User: The target is bacterial thioredoxin: MANIIEANAATFDDLLTNDLPVVIDFWAPWCGPCRMLSPVVDEIAGELEGKIVVAKCNVDENQDLAMKYGVMSIPTIVMLKGGSEVMRSVGAVPKPKLKGDIEANL

The starting binder is a nanobody, numbered sequentially along its chain: QLQLVESGGGLVQAGGSMRLSCAASRNISNYIVGWHRQAPGKQRELVAKIEGGRTNYADSVKGRFTISRDNTKNTVYLQMNSLKVEDTAVYYCAALDGITTRLYWGQGTQVTVSS

Here is the predicted structure of the unmutated complex.
Amino acid sequence: MANIIEANAATFDDLLTNDLPVVIDFWAPWCGPCRMLSPVVDEIAGELEGKIVVAKCNVDENQDLAMKYGVMSIPTIVMLKGGSEVMRSVGAVPKPKLKGDIEANL
Amino acid sequence: QLQLVESGGGLVQAGGSMRLSCAASRNISNYIVGWHRQAPGKQRELVAKIEGGRTNYADSVKGRFTISRDNTKNTVYLQMNSLKVEDTAVYYCAALDGITTRLYWGQGTQVTVSS
């Protein structure tokens, strides 16, 4: 089972200092497209376990973090390596596209 | 850009009523619109949403709060009845474009319910 981290003010420093790439799903519970993408993110987290860290950030609860990364649409996936953004994906995209974009930046 | 401005907040005694308004700078009839609240020391929570003709409510406000929309005024309302001290919070309006996935927030309006 993949361990998906809740990204918030308490956990974010650990995510930024992680040796593995970090994939963050910015989402909200009332967002239909976010609910469509969530199982795709879960599947990718399991398939790439050990190669990436996956976190989810509820933007209702973490507006400062969403603002910091310029997240103006949800869902938005932001991938970090060494604390620096290397990729982002906006919208509820198909699994092969999202997984391919992540793998291209490992 | 879509701008959202909340109004109607203030001080009210427990058991009282209050209506909040969320005025949009343009037509939002095709948006999902939610009222959220954030009490001191707590996380922001959705209390009501309207999507087309469908409404949904948090369990804590069912039967007391009613969300409605007037598309001719680009305004979404939250009618709050039988108010409790626990309803004290900053109330925020949010609108989500179901096509572009853009999410917009208002600046919030304070509601304070005194015992």
């Amino acid at each position: 089972m993949a361990n998906i981290i809740e990204a918030n003010a308490a956990t974010f420093d650990d995510l930024l200092t992680n040796d593995l790439p970090v994939v963050i799903d910015f989402w909200a519970p009332w967002c239909g497209p976010c609910r469509m993408l969530s199982p795709v993110v879960d599947e990718i987290a399991g398939e790439l376990e050990g190669k990436i860290v996956v976190a989810k950030c509820n933007v209702d609860e973490n507006q400062d973090l969403a603002m910091k990364y310029g997240v103006m649409s949800i869902p938005t996936i932001v991938m970090l390596k060494g604390g620096s953004e290397v990729m982002r994906s906006v919208g509820a995209v198909p699994k092969p596209k999202l997984k391919g974009d992540i793998e291209a930046n490992l | 850009q879509l701008q959202l401005v909340e109004s109607g907040g203030g001080l009210v005694q427990a058991g009282g009523s209050m209506r909040l308004s969320c005025a949009a700078s343009r037509n939002i009839s095709n948006y999902i619109v939610g009222w959220h609240r954030q009490a001191p020391g707590k996380q922001r929570e959705l209390v009501a949403k309207i999507e087309g003709g469908r409404t949904n409510y948090a369990d804590s406000v069912k039967g007391r709060f009613t969300i409605s929309r007037d598309n001719t005024k680009n305004t979404v309302y939250l009618q709050m009845n039988s108010l409790k001290v626990e309803d004290t919070a900053v109330y925020y309006c949010a609108a989500l474009d179901g096509i572009t996935t853009r999410l917009y927030w208002g600046q919030g309006t304070q509601v304070t319910v005194s015992s």

Reply: All structures here are computed, and every effect on binding is a prediction that no experiment has checked.

User: Should I expect p.Gly53Asp with p.Thr101Asn in the binder to boost binding?

Reply: No, expect a decline. In the parent sequence, the binder's CDR3 residue Thr101 rests against target Pro33 and hydrogen-bonds to the backbone of target Ile74, while Gly53 in CDR2 has no lasting contact. The candidate cannot be placed reliably on the target. Losing threonine's branched shape may spoil the fit, but the two mutations cannot be separated. Neither is kept.

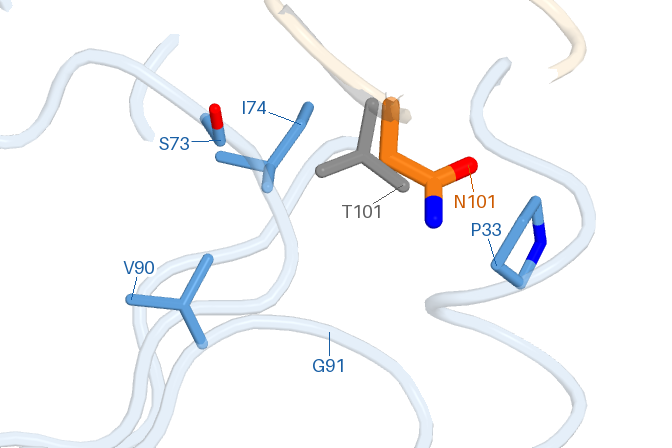
Binder p.Thr101Asn near target Pro33 and Ile74, with the old side chain gray, the new one orange and target residues blue. Dashes in these pictures mark polar contacts in a single prediction; the text follows the consensus of the predictions, so the two can differ.

User: Any binding penalty from p.Ile32Leu, p.Gly34Ala and p.Arg102Lys?

Reply: Yes, a large predicted penalty, so the parent sequence stays. In CDR1, Ile32 lies against target Trp30 and Gly34 grazes it. In CDR3, Arg102 contacts target Met72 and hydrogen-bonds to its backbone. These modest chemical changes could disturb either patch, but the candidate's modeled complex is too uncertain to show which.

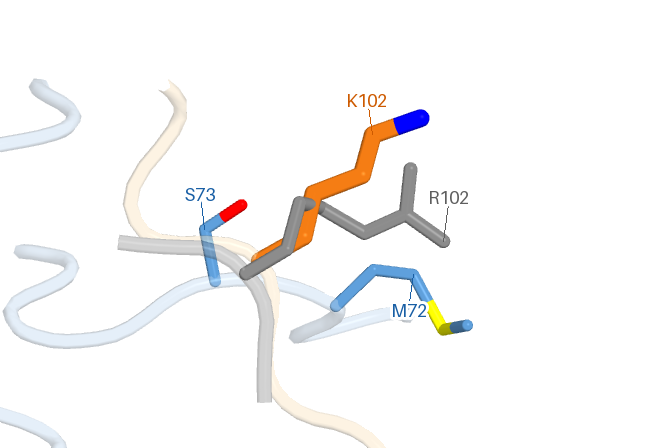
Binder p.Arg102Lys beside target Met72 and Ser73.

User: Verdict on p.Leu96Val with p.Arg102Lys?

Reply: Strongly detrimental in the prediction, and not kept. Leu96 in CDR3 normally touches target Trp30 and Cys31. Valine may be too short to reach them, and lysine lacks arginine's broad hydrogen-bonding tip. Both ideas are inferences, since no dependable binding arrangement emerges.

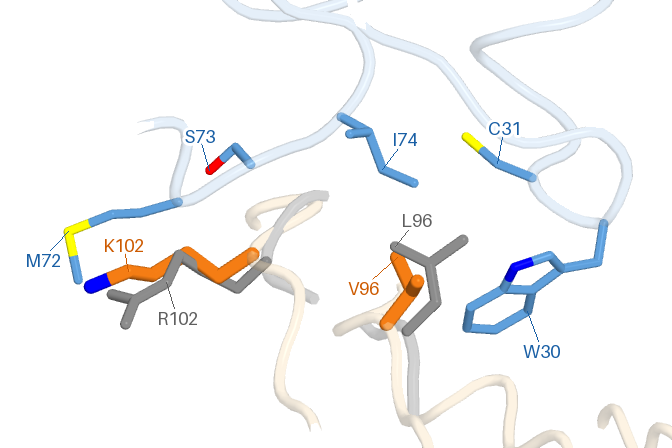
Binder p.Leu96Val and p.Arg102Lys with target Trp30, Cys31 and Met72.

User: Categorise p.Thr100Ser with p.Arg102Leu: affinity-enhancing, affinity-reducing, or affinity-neutral.

Reply: Predicted to be sharply affinity-reducing. Binder Thr100 only brushes target Ser73, so the likelier cause is that leucine cannot supply arginine's side-chain hydrogen bond to target Met72. The candidate's placement is too doubtful to confirm this, and both mutations are dropped.

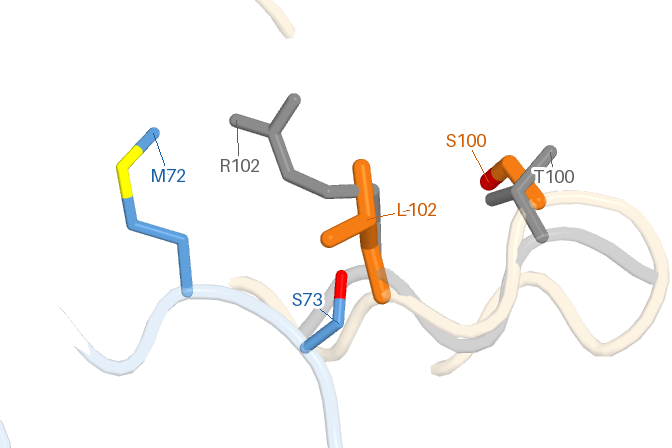
Binder p.Arg102Leu and p.Thr100Ser, laid onto the parent's pose, near target Met72 and Ser73.

User: Pick the right word for binding with p.Asn56Asp and p.Ala95Leu: stronger or weaker?

Reply: Stronger, as modeled, and both enter the parent sequence. Their own contacts do not explain it: position 56 in CDR2 has no steady partner before or after, and position 95 in CDR3 only skims target Trp30 either way. Elsewhere, binder Glu51 gains a salt bridge to target Arg35, so the effect may be indirect.

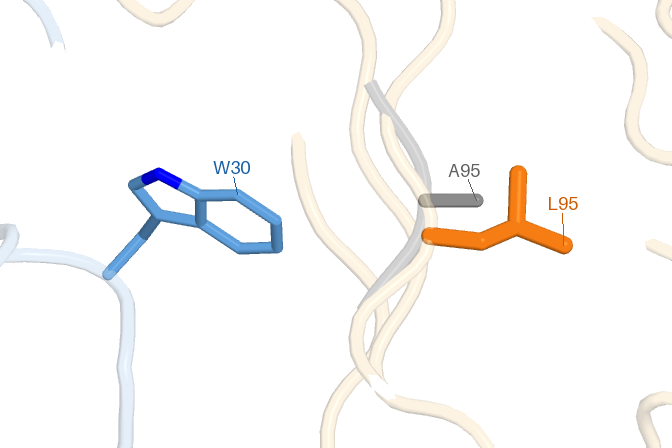
Binder p.Ala95Leu near target Trp30.

User: Does the binder bind the target better with p.Ser29Ile and p.Thr101Tyr?

Reply: No, it is predicted to bind far worse, and the parent sequence stands. Ser29 in CDR1 has no regular contact, whereas binder Thr101 meets target Pro33 and pairs backbone to backbone with target Ile74. A bulky tyrosine may be hard to accommodate in this version of the loop, though there is no trustworthy complex to inspect.

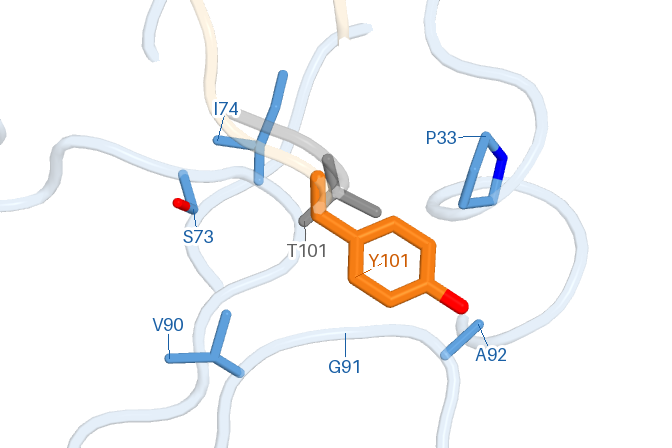
Binder p.Thr101Tyr near target Pro33, Ile74, Val90 and Gly91.

User: Should I expect p.Ala94Phe with p.Leu96Tyr to boost binding?

Reply: Yes, a boost is predicted, and both are carried forward. In CDR3, Phe94 offers target Trp30 an aromatic ring in place of a methyl group. Tyr96 keeps leucine's contacts with target Trp30 and Ile74, loses Cys31, and adds a hydrogen bond to the Ile74 backbone. The rings and the new bond plausibly outweigh the loss of Trp30 contacts from binder His36 and Leu46. The framework also gains contacts with target Asp60 and Gln63.

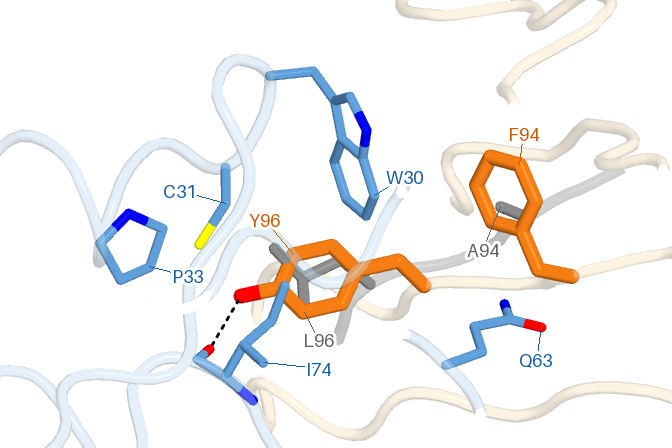
Binder p.Leu96Tyr and p.Ala94Phe with target Trp30, Cys31 and Ile74.

User: Any binding penalty from p.Ser29Ile, p.Leu95Ala and p.Thr101Tyr?

Reply: None; it's a predicted bonus, and all three join the parent sequence. Binder Tyr101 retains the contact with target Pro33 and the backbone bond to Ile74, and extends to target Val90 and Gly91. Binder positions 29 and 95 have no steady contacts before or after, while His36 regains its hold on target Trp30.

The same mutations at 29 and 101 fare badly in the earlier candidate. Here the binder has Phe94, Ala95 and Tyr96, which suggests that tyrosine's value at 101 depends on the rest of the loop.

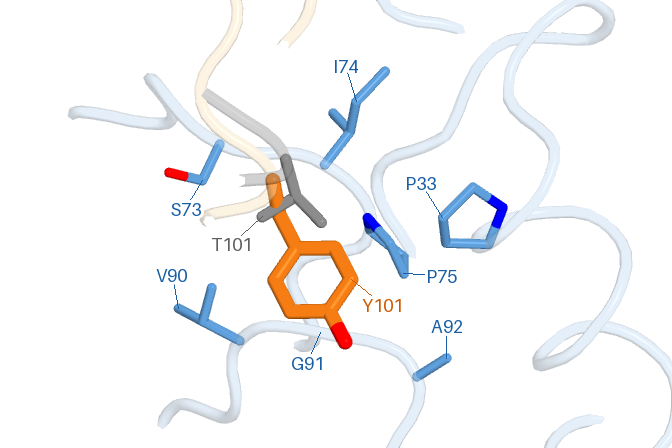
Binder p.Thr101Tyr with target Pro33, Ile74, Val90 and Gly91.

User: Verdict on p.Phe94Ala with p.Tyr96Leu?

Reply: Highly detrimental, by the prediction. Both smaller residues still reach target Trp30, but Leu96 gives up target Pro33 and the hydrogen bond to Ile74. Binder Tyr101 also loses target Gly91, consistent with the aromatic pair supporting its position. The parent sequence keeps Phe94 and Tyr96.

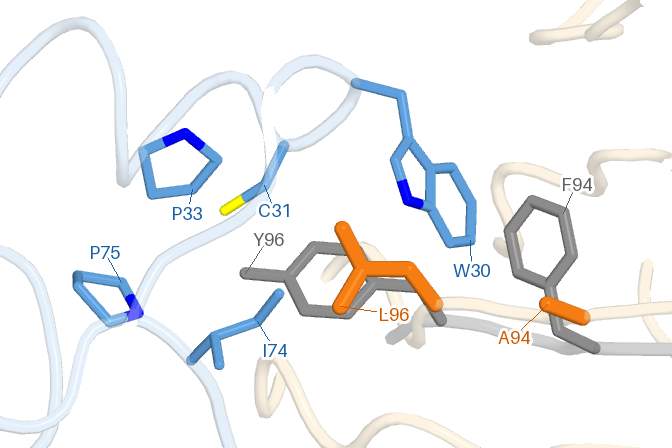
Binder p.Tyr96Leu and p.Phe94Ala with target Trp30, Pro33 and Ile74.

User: Categorise p.Arg102Trp with p.Leu103Val: affinity-enhancing, affinity-reducing, or affinity-neutral.

Reply: Affinity-neutral, as computed, so the parent sequence is unchanged. Binder Trp102 still leans on target Met72 but loses arginine's hydrogen bond. Val103, also in CDR3, preserves leucine's contacts with target Trp30 and Ile74 and its backbone bond to Met72. Binder Arg44 gains a salt bridge to target Asp60, so gains and losses may cancel.

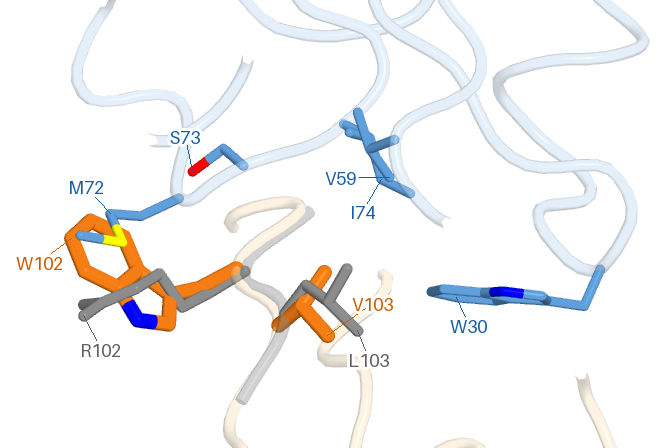
Binder p.Leu103Val and p.Arg102Trp with target Trp30, Met72 and Ile74.

User: Stronger or weaker binding with p.Phe94Gln, p.Tyr101Thr and p.Arg102Met?

Reply: Much weaker in the model, and none is kept. Binder Gln94 still meets target Trp30, but without an aromatic face. Thr101 gains hydrogen bonds to target Ser73 while giving up Val90 and Gly91, and Met102 touches target Met72 without bonding to its backbone. Binder His36 also lets go of target Trp30 and Asp60. The added polar bonds apparently cannot repay these losses.

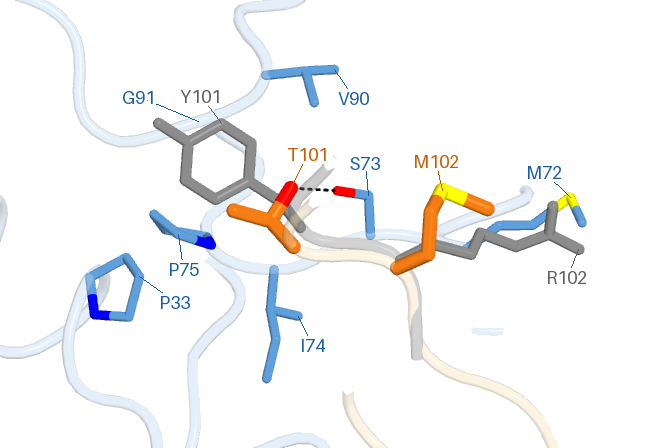
Binder p.Tyr101Thr and p.Arg102Met with target Met72, Ser73, Val90 and Gly91.

User: Does the binder bind better with p.Lys49Asp and p.Arg102Tyr?

Reply: No, far worse binding is expected, and both are discarded. Lys49 in CDR2 lies against target Trp30, a contact that the short, negatively charged aspartate does not maintain. Binder Tyr102 stays on target Met72 but loses the hydrogen bond. The neutral Trp102 candidate loses that bond too, so its loss may not be the whole explanation.

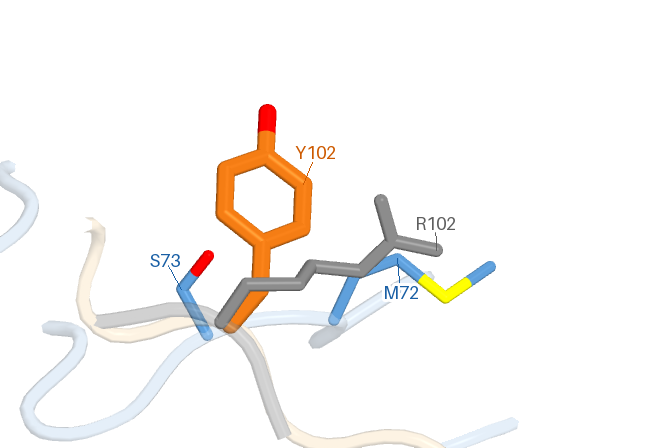
Binder p.Arg102Tyr beside target Met72 and Ser73.

User: Should I expect p.Arg102Lys with p.Leu103Phe to boost binding?

Reply: No, expect a steep decline. Binder Phe103 keeps leucine's contacts and adds target Val59, Val71, Met72 and Ser73 to its packing. Lys102, however, loses the hydrogen bond and only grazes target Met72 and Ser73. The ring may crowd the site, or lysine may be the costly change. Despite the wider contact, the candidate does not replace the parent sequence.

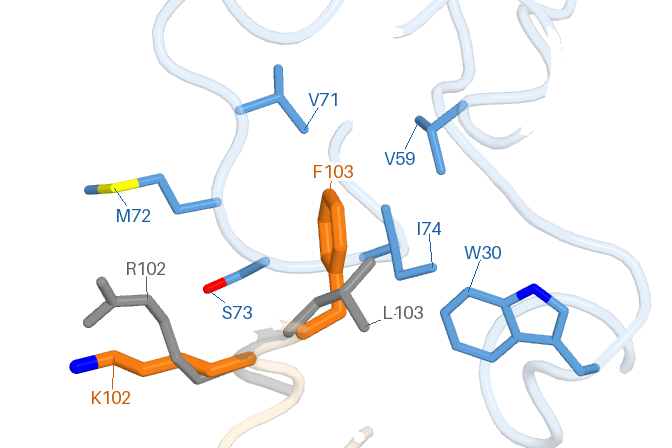
Binder p.Leu103Phe and p.Arg102Lys with target Trp30, Val59, Val71 and Met72.

User: Any binding penalty from p.Gly98Ile with p.Leu103Val?

Reply: None; the prediction is a bonus, and both are adopted. Binder Val103 holds leucine's contacts with target Trp30, Ile74 and the Met72 backbone. Gly98 in CDR3 skims target Pro33, while Ile98 has no stable partner. Elsewhere, binder Arg44 forms a salt bridge to target Asp60 and binder Trp105 reaches target Trp30, although Arg102 loses its hydrogen bond.

That salt bridge also appears in the earlier Val103 candidate, hinting that the smaller side chain lets the framework settle differently. Still, neither mutation can take the credit alone.

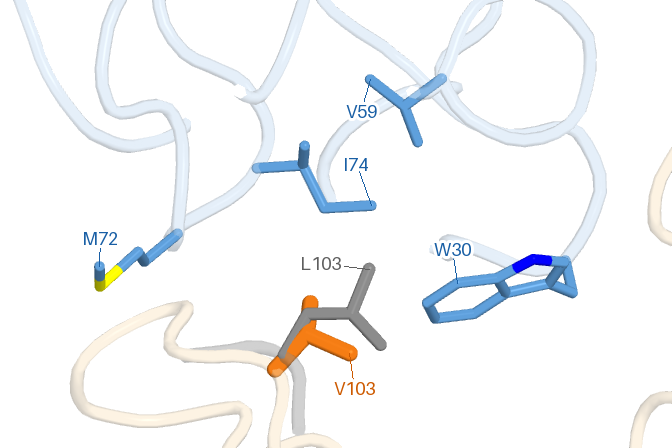
Binder p.Leu103Val with target Trp30, Val59, Met72 and Ile74.

User: Verdict on p.Thr100His with p.Tyr101Asn?

Reply: Predicted to be severely detrimental, so neither is retained. Binder Thr100 makes only glancing contact with target Ser73 and Val90, but Tyr101 spans target Pro33, Val90 and Gly91. A small, polar asparagine probably cannot cover that largely nonpolar surface, although the model leaves the candidate's contacts unresolved.

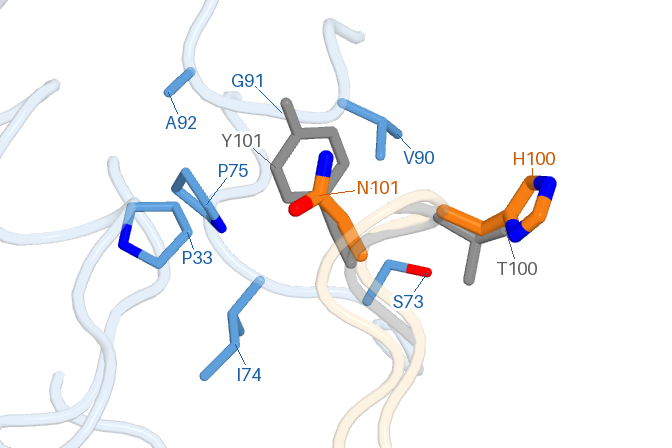
Binder p.Tyr101Asn and p.Thr100His, laid onto the parent's pose, near target Pro33, Ser73 and Val90.

User: Categorise p.Phe94Ala, p.Tyr96Leu and p.Val103Leu together: affinity-enhancing, affinity-reducing, or affinity-neutral.

Reply: Strongly affinity-reducing, as modeled. Binder Ala94 still touches target Trp30 and Leu103 matches valine's contacts, but Leu96 loses target Pro33 and Ile74, including the hydrogen bond. The salt bridge to target Asp60 disappears, and binder Tyr101 slips off target Val90. This again argues for the aromatic pair, and the parent sequence stays.

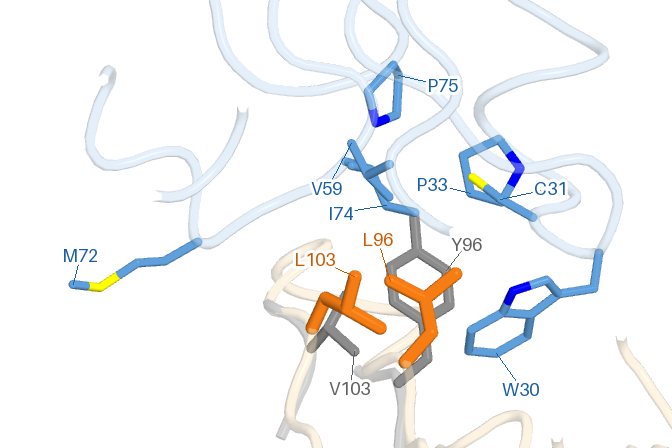
Binder p.Tyr96Leu and p.Val103Leu with target Trp30, Pro33 and Ile74.

User: Pick the word for binding with p.Tyr101Phe, p.Arg102His and p.Val103Trp: stronger or weaker?

Reply: Far weaker, by the prediction, and all three are dropped. In the parent sequence this stretch pairs with the backbone of target Met72 and Ile74, with binder Val103 tucked against target Trp30 and Ile74. Tryptophan may be too large there. With no credible complex, its effect cannot be separated from that of histidine or the missing tyrosine hydroxyl.

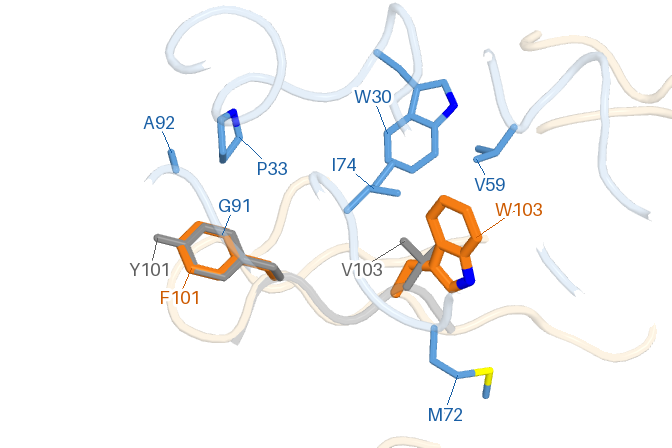
Binder p.Tyr101Phe and p.Val103Trp with target Trp30, Pro33, Met72 and Ile74.

User: Does the binder bind better with p.Tyr96His and p.Arg102Lys?

Reply: No, its computed binding is much worse, and neither is kept. Binder His96 retains only target Trp30, losing Cys31, Pro33 and Ile74 along with the hydrogen bond, probably because it lacks tyrosine's reach. Lys102 merely brushes target Met72 and Ser73, and binder Lys49 comes away from target Trp30.

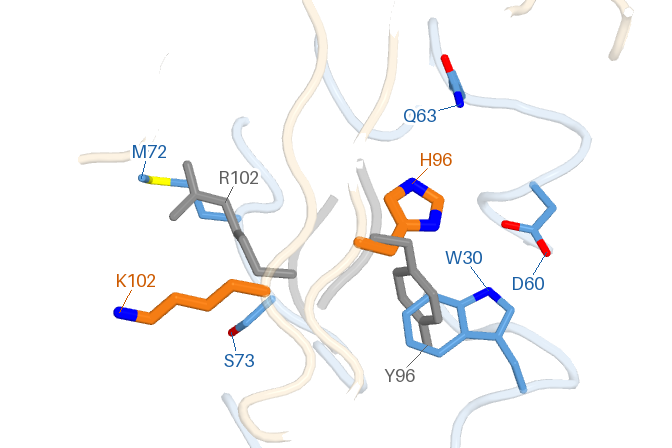
Binder p.Tyr96His and p.Arg102Lys, with the parent laid onto the new pose, near target Trp30, Met72 and Ser73.

User: Which design is best overall?

Reply: The one carrying p.Ser29Ile, p.Asn56Asp, p.Ala94Phe, p.Leu96Tyr, p.Gly98Ile, p.Thr101Tyr and p.Leu103Val. It is predicted to bind far better than the starting design, with a confidently modeled interface.

Its sequence is: QLQLVESGGGLVQAGGSMRLSCAASRNIINYIVGWHRQAPGKQRELVAKIEGGRTDYADSVKGRFTISRDNTKNTVYLQMNSLKVEDTAVYYCFAYDIITYRVYWGQGTQVTVSS

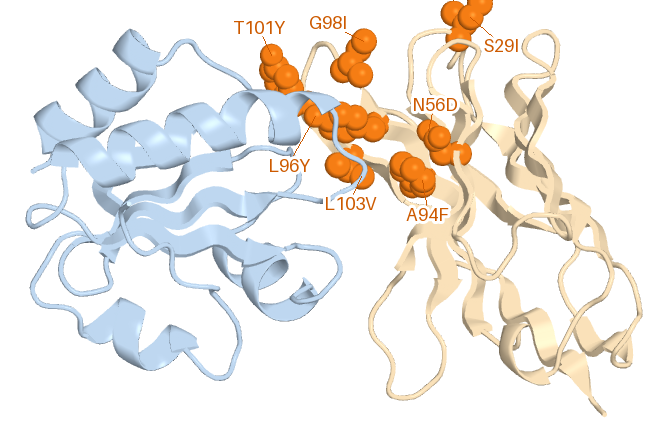
The whole final complex, with the target pale blue, the binder pale orange and side chains that differ from the start as orange spheres.

User: What does this target want from a binder?

Reply: The predictions favor surrounding target Trp30 with binder Phe94, Tyr96 and Val103, supported by His36, Leu46, Lys49 and Trp105. Tyrosine suits position 96 because it both packs and bonds to the backbone of target Ile74. Binder positions 101 and 103 pair with the backbone of target Ile74 and Met72. With Phe94, Ala95 and Tyr96 in place, tyrosine is favored at 101 to cover target Pro33, Val90 and Gly91, while 103 suits a compact aliphatic side chain. Arginine is the safest choice at 102, and framework Arg44 adds a salt bridge to target Asp60. Binder Ile29, Asp56 and Ile98 have no clear contact role.

The predictions disfavor shrinking the aromatics at 94, 96 and 101, and candidates with large rings at 103, lysine at 102 or aspartate at 49. These mutations all come in combinations, so each preference is an inference that may depend on the neighboring residues.